Student: Which surface does this 83-residue minibinder cover on its target, a PsbP C-terminal domain-containing protein from a Flavobacteriales bacterium?

Target: MKKISSIITLLLLFGFIESNKIVFKSADGKTKITATKEWKAAGNMKGVEIYISKVINENIPDATLVVSKDTNLPAGTDLSTYSAGKLFLQTSVLNSSPSFSGNKKIHGVPYIYYEYEYNSKDFVKMKTLVYHTLVLSTGYQMVITAPAKGFDQYKPLFNTIGNSLIIEH

Starting binder: MKIKLNKKEKEALAINIGSDLFTIFAMMFPASDPEKMYKEMKKESKELRKEFEKKFDKEDIKEVFDELEKFLEEFYKKLKKQR

Here is the predicted structure of the unmutated complex.
Amino acid sequence: MKKISSIITLLLLFGFIESNKIVFKSADGKTKITATKEWKAAGNMKGVEIYISKVINENIPDATLVVSKDTNLPAGTDLSTYSAGKLFLQTSVLNSSPSFSGNKKIHGVPYIYYEYEYNSKDFVKMKTLVYHTLVLSTGYQMVITAPAKGFDQYKPLFNTIGNSLIIEH
Amino acid sequence: MKIKLNKKEKEALAINIGSDLFTIFAMMFPASDPEKMYKEMKKESKELRKEFEKKFDKEDIKEVFDELEKFLEEFYKKLKKQR
């Protein structure tokens, strides 16, 4: 009785997790992100592998996740150099410096990681999680953005989604 | 003394500029307003073209930015049909 009940409980948990997940893929199928059913594809283009969004609240901007890439990087480009170039561009445009910087590993792959706080064009305070990595001569950037109000409540979910990133080559 | 680009370099540059524009503007604009995002990306693309023409061959840069404009327009048309 207890063993059967425990097995049924585990199967229900797996079924719930499986049914609540959606895998979003790039056009070539090599880049994948796993999110929940509330996320929707919002488009793509060359160089933008994944663009998905989620409504947080009808009266505030959506949460968004972008995975983009830079092809044909110069020979000898390493992760710190690639990331520094992206950081320079982003801090210049956002008029803001990272509030946090560090390193992460996702499926054994090293990432440079930043957090930004900045104002949107409409003066909404925003927070963004940024991940940079290299695969061969291609640089990848994942950006997860949402309004700063209430961000800490959603950050564990955003971390879970971001940690699901798979880049096949 | 302007830098010239081969075919592969022009293609990569168009993709990589578009990737940067899209990523930054997705941080600045909500996904629910793709027309505003598209218009601002087009505006910035025109300004970037002027800056690239200072260092690179003008005909090469024209080819790069014509291709980028095509990517942006195709993206916007797809979104308009979905929404």

Tutor: Its first helix lies across the target's strands, beside a target helix bearing Lys86, Leu89 and Leu94. Its third helix meets the target loop around Met45. All structures and binding effects here are predicted, not measured. Each candidate makes swaps in the parent sequence, the best binder so far.

Student: Does Met28Lys + Arg83Ala weaken or strengthen the grip?

Tutor: It weakens the predicted grip. Binder residue 28 keeps target Leu94 but loses Tyr118, suggesting lysine suits this greasy patch less well. Binder residue 83 makes no lasting contact either way.

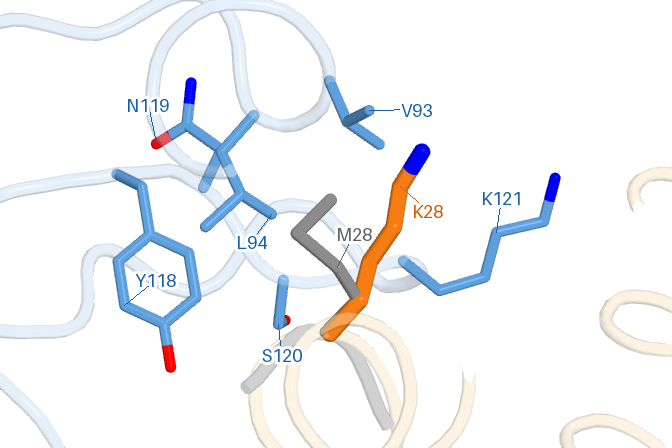
Met28Lys near target Leu94 and Tyr118, with the old side chain gray, the new orange and the target's residues blue. Here and below, any dashes link polar atoms that lie close in one sampled model; a bond that most other predictions lack is treated as absent in the text.

Student: How does Met27Val + Met28Asn compare with the parent sequence?

Tutor: It is predicted to bind worse. Valine trades target Leu94, Tyr118, Thr128 and Val143 for Met126 and Thr145, while asparagine finds no steady partner. Both probably lack methionine's reach.

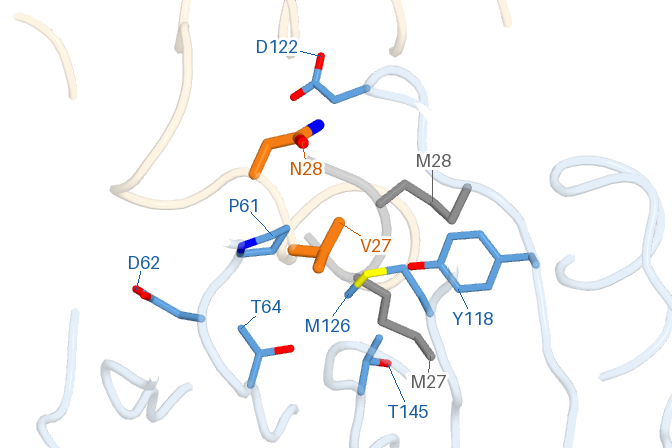
Met27Val + Met28Asn near target Tyr118 and Met126, with the old binder overlaid on the new pose.

Student: Does Ile15Asp + Met27Ser compromise binding?

Tutor: Yes, severely, in the model. Aspartate forms a salt bridge with target Lys46 and serine hydrogen-bonds to Tyr118, but the pose shifts. These polar links apparently cannot replace the lost hydrophobic packing.

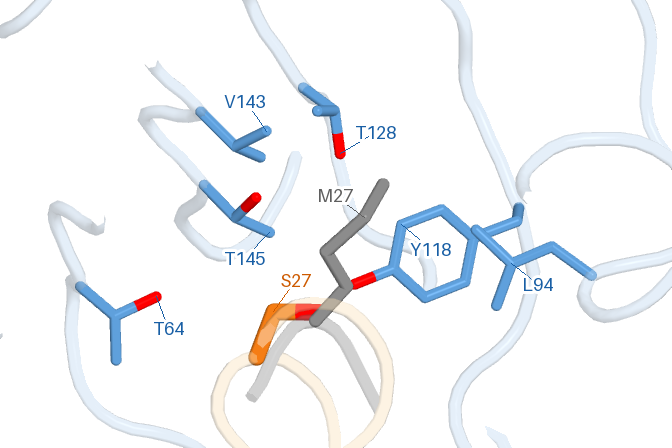
Met27Ser near target Tyr118 and Thr145.

Student: Does Phe22Ile + Met28Glu reduce binding?

Tutor: Yes, predicted binding falls. The smaller isoleucine keeps target Val48 and Tyr51 but loses Met45 and Val66, and glutamate loses Tyr118. Either loss could matter.

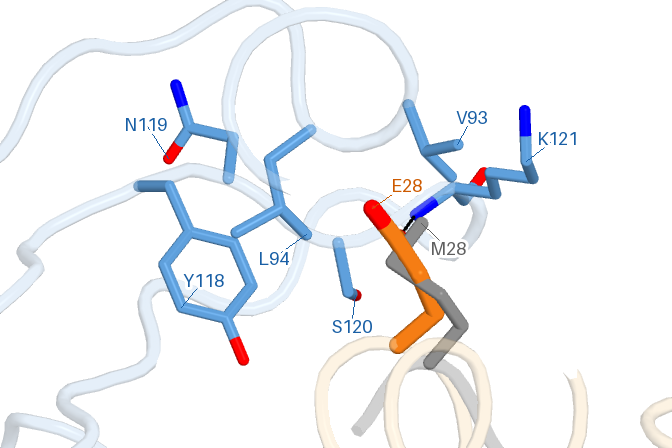
Met28Glu near target Leu94, Tyr118 and Lys121.

Student: Does Ala31Pro + Phe75Gln loosen or tighten the grip?

Tutor: It greatly loosens the modelled grip. Glutamine hydrogen-bonds to the target loop's backbone but gives up the ring's packing against Met45 and Tyr51. Binder loop residue 31 stays peripheral, though proline's stiffness might contribute.

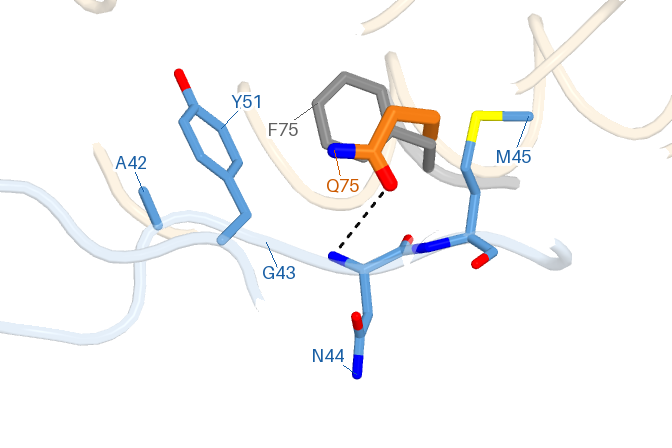
Phe75Gln near target Asn44, Met45 and Tyr51.

Student: How does the candidate with Asn16Gln + Ser19Tyr compare?

Tutor: Its predicted binding is far worse. The original residues hydrogen-bond to target Ser68 and the backbone of Lys69 and Thr71. Larger ones may not fit, but no reliable pose emerges to show it.

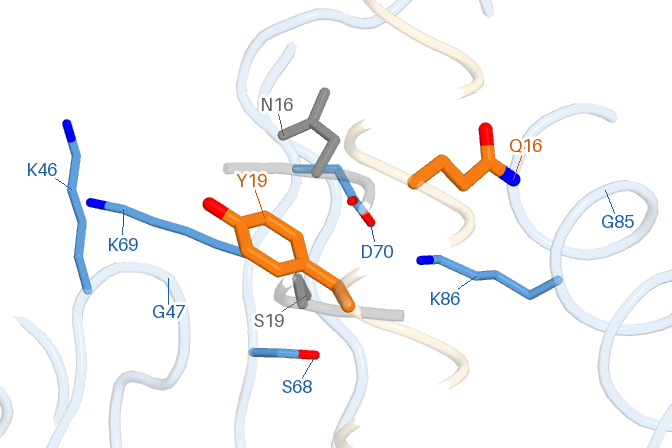
Asn16Gln + Ser19Tyr near target Ser68, Lys69 and Asp70.

Student: Does Asp20Tyr + Lys78Tyr compromise binding?

Tutor: Yes, the predicted loss is large. Tyrosine cannot keep aspartate's salt bridge to target Lys86, whereas binder Lys78 only grazes target Asn44. The candidate's placement is uncertain, so its contacts are unknown.

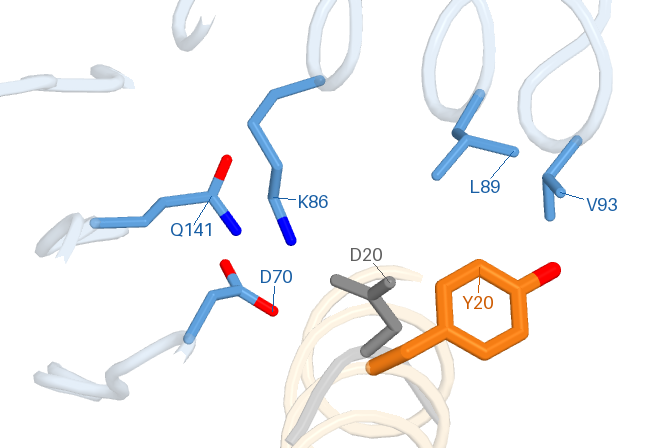
Asp20Tyr near target Asp70 and Lys86.

Student: Does Thr23Tyr + Phe71Leu reduce binding?

Tutor: Yes, computed binding drops. Tyrosine hydrogen-bonds to target Gln90 instead of Ser68 and leaves Val143, while leucine loses target Met45. The new contacts seem not to compensate.

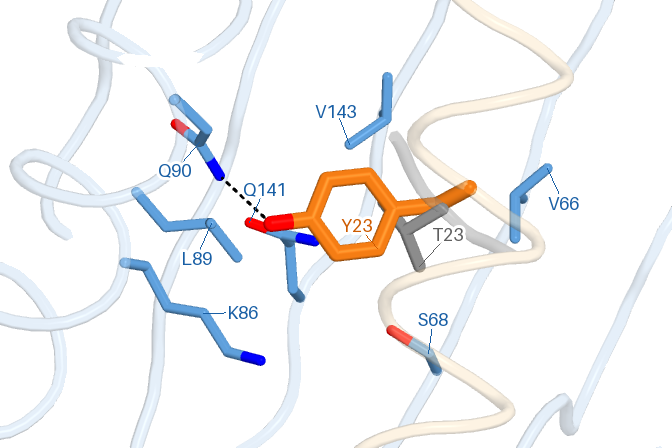
Thr23Tyr near target Ser68, Gln90 and Val143.

Student: Does Ile15Pro + Phe71Met weaken or strengthen the hold?

Tutor: It is expected to weaken it. Both positions still touch target Lys46, but binder residue 71 again loses target Met45. Proline may also strain the binder's first helix.

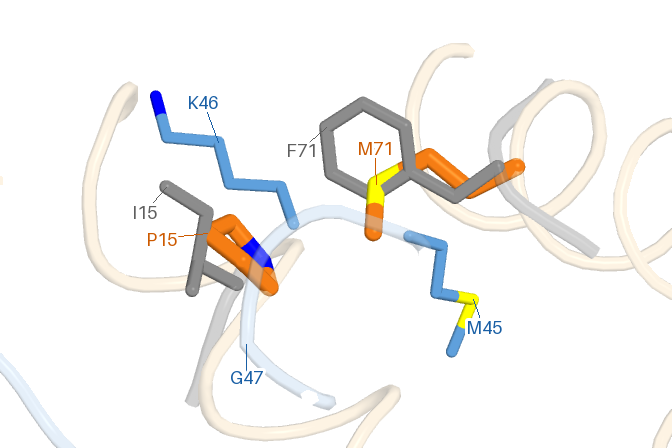
Ile15Pro + Phe71Met near target Met45 and Lys46.

Student: Following Ile24Leu + Phe75Tyr, how does the binder compare?

Tutor: It binds comparably in the model, so the parent sequence stays. Leucine keeps target Leu89 and Val93, while tyrosine keeps Met45 and hydrogen-bonds to Lys46's backbone. Preserving aliphatic and aromatic character appears tolerable here.

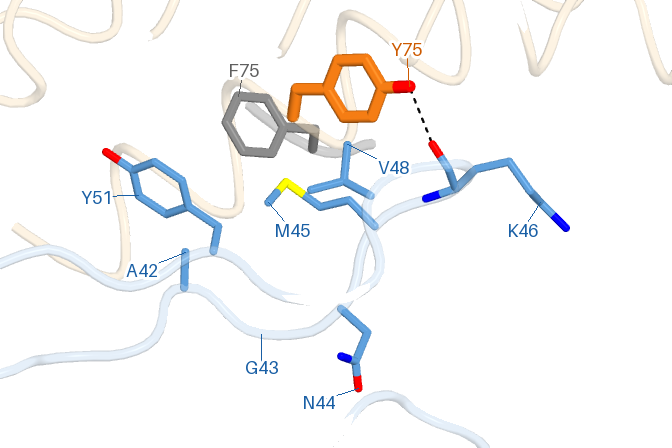
Phe75Tyr near target Met45, Lys46 and Val48.

Student: Does Ile15Leu + Asn16Arg compromise binding?

Tutor: Yes, predicted binding falls sharply. Leucine still meets target Lys46, but arginine loses asparagine's bond to the Thr71 backbone and only brushes Asp70. Fit seems to matter more there than opposite charge.

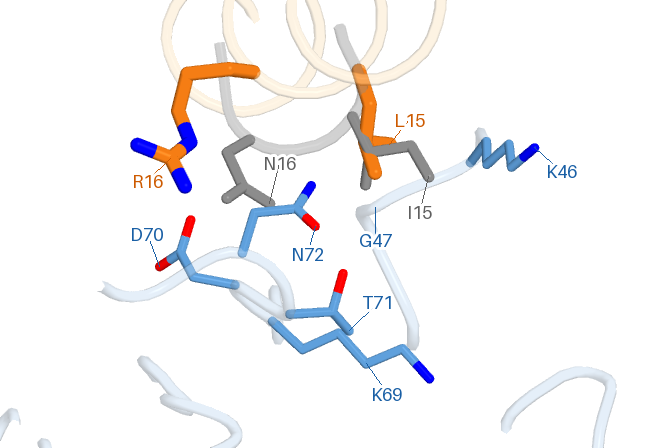
Ile15Leu + Asn16Arg near target Lys46, Asp70 and Thr71.

Student: Does Asn16Thr + Ala31Tyr reduce binding?

Tutor: Yes, by prediction. Threonine also misses the backbone of target Thr71, and tyrosine's new contact with target Asp122 apparently does not make up for it.

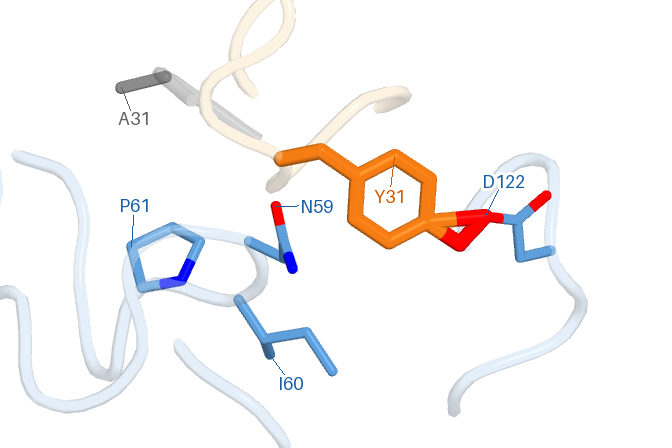
Ala31Tyr near target Pro61 and Asp122, with the old binder overlaid on the new pose.

Student: Does Asp20Gln + Ser32Leu weaken or strengthen the grip?

Tutor: It strengthens the predicted grip, and this candidate becomes the parent sequence. Aspartate pairs with target Lys86 but sits near the negative Asp70. Neutral glutamine hydrogen-bonds to target Gln141 and to Lys86's side chain and backbone, plausibly relieving repulsion too. Binder Ser19 and Thr23 lose their hydrogen bonds, so those seem dispensable. Binder Leu32 has no steady partner, though its contribution cannot be separated.

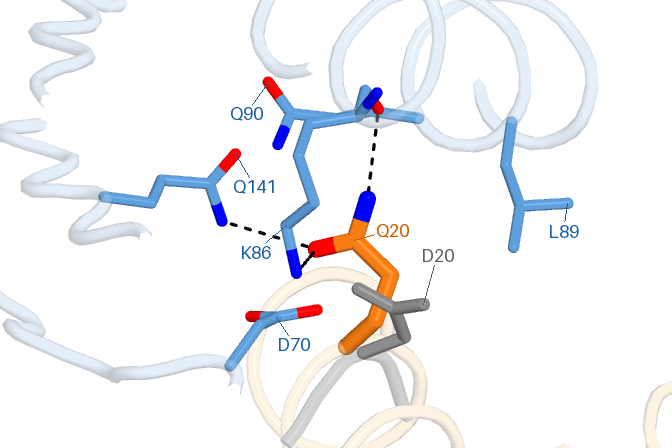
Asp20Gln near target Asp70, Lys86 and Gln141.

Student: How does Pro30Trp + Gln82Glu compare with this parent sequence?

Tutor: Predicted binding is comparable, and neither swap is kept. In the binder loop, tryptophan exchanges target Pro61, Ser120 and Met126 for Lys121. Binder residue 82 only skims the target either way.

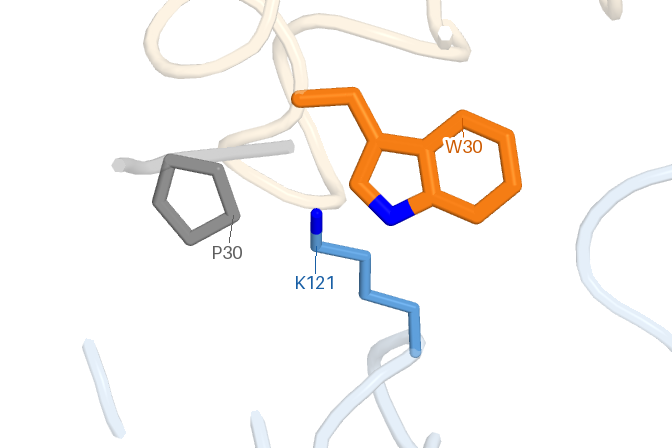
Pro30Trp near target Lys121, with the old binder overlaid on the new pose.

Student: Does Ala26Val + Glu40Lys compromise binding?

Tutor: No, in the model it matches the parent sequence, which stays. Valine adds packing against target Tyr51, Thr64 and Val66, while the second helix's charge reversal removes a salt bridge to target Lys121. The effects may cancel.

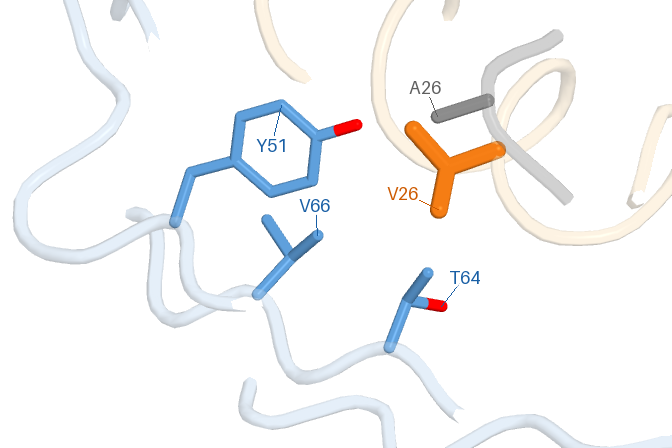
Ala26Val near target Tyr51, Thr64 and Val66.

Student: Does Gln20Arg + Thr23Leu reduce binding?

Tutor: Yes, steeply in the prediction, with no dependable pose. Arginine might repel glutamine's partner, target Lys86, and leucine might crowd threonine's place against target Val66 and Val143.

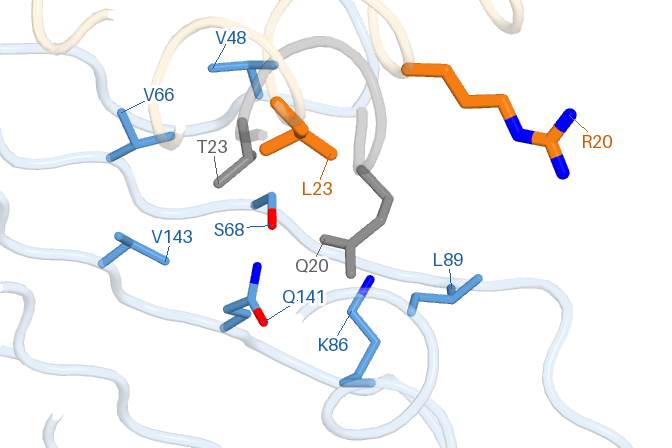
Gln20Arg + Thr23Leu near target Val66, Lys86 and Val143.

Student: Does Ile15Thr + Ala26Ile loosen or tighten the grip?

Tutor: It tightens the computed grip, and both swaps are kept. Threonine retains target Lys46, while isoleucine rests against Tyr51, which alanine hardly reaches. Filling that space may help, but neither swap appears alone, and valine's extra packing brings no net gain in its own pairing.

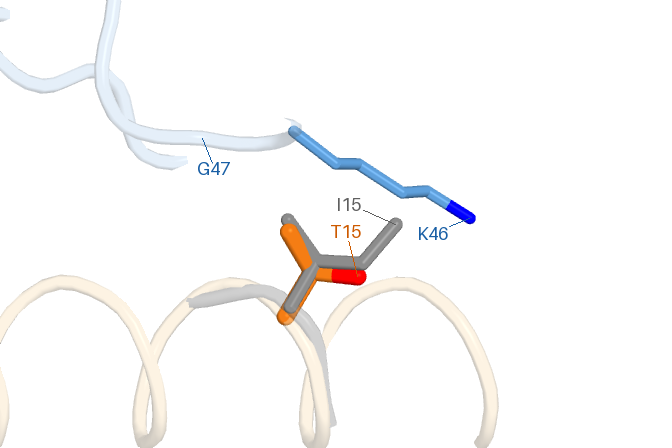
Ile15Thr near target Lys46 and Gly47.

Student: Which design comes out best?

Tutor: The one carrying Ile15Thr + Asp20Gln + Ala26Ile + Ser32Leu, which has a confidently modelled interface and is predicted to bind better than the start.

Final binder: MKIKLNKKEKEALATNIGSQLFTIFIMMFPALDPEKMYKEMKKESKELRKEFEKKFDKEDIKEVFDELEKFLEEFYKKLKKQR

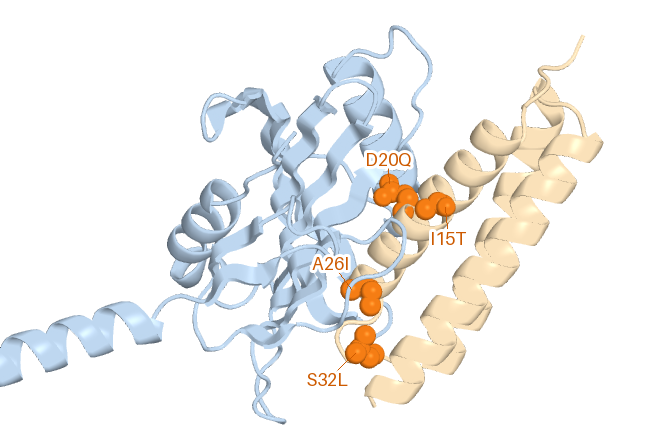
The final complex, with the target pale blue, the binder pale orange and side chains that differ from the start as orange spheres.

Student: What does this target want from a binder?

Tutor: Because swaps come in pairs, each preference is an inference. The predictions favor a hydrophobic face on the binder's first helix: aromatic Phe22 and branched Ile26 against target Tyr51, isoleucine or leucine at 24 against the target helix, and long Met27 and Met28 around target Leu94. On the third helix, they favor aromatic rings at 71 and 75 by target Met45 and Lys46.

They also favor neutral amides: binder Asn16 for the backbone of target Thr71, and binder Gln20 for target Lys86 and Gln141. They disfavor enlarging binder Ser19 or Thr23, arginine at 16 or 20, tyrosine at 20, proline at 15, shorter residues at 27, and polar, nonaromatic ones at 28 or 75.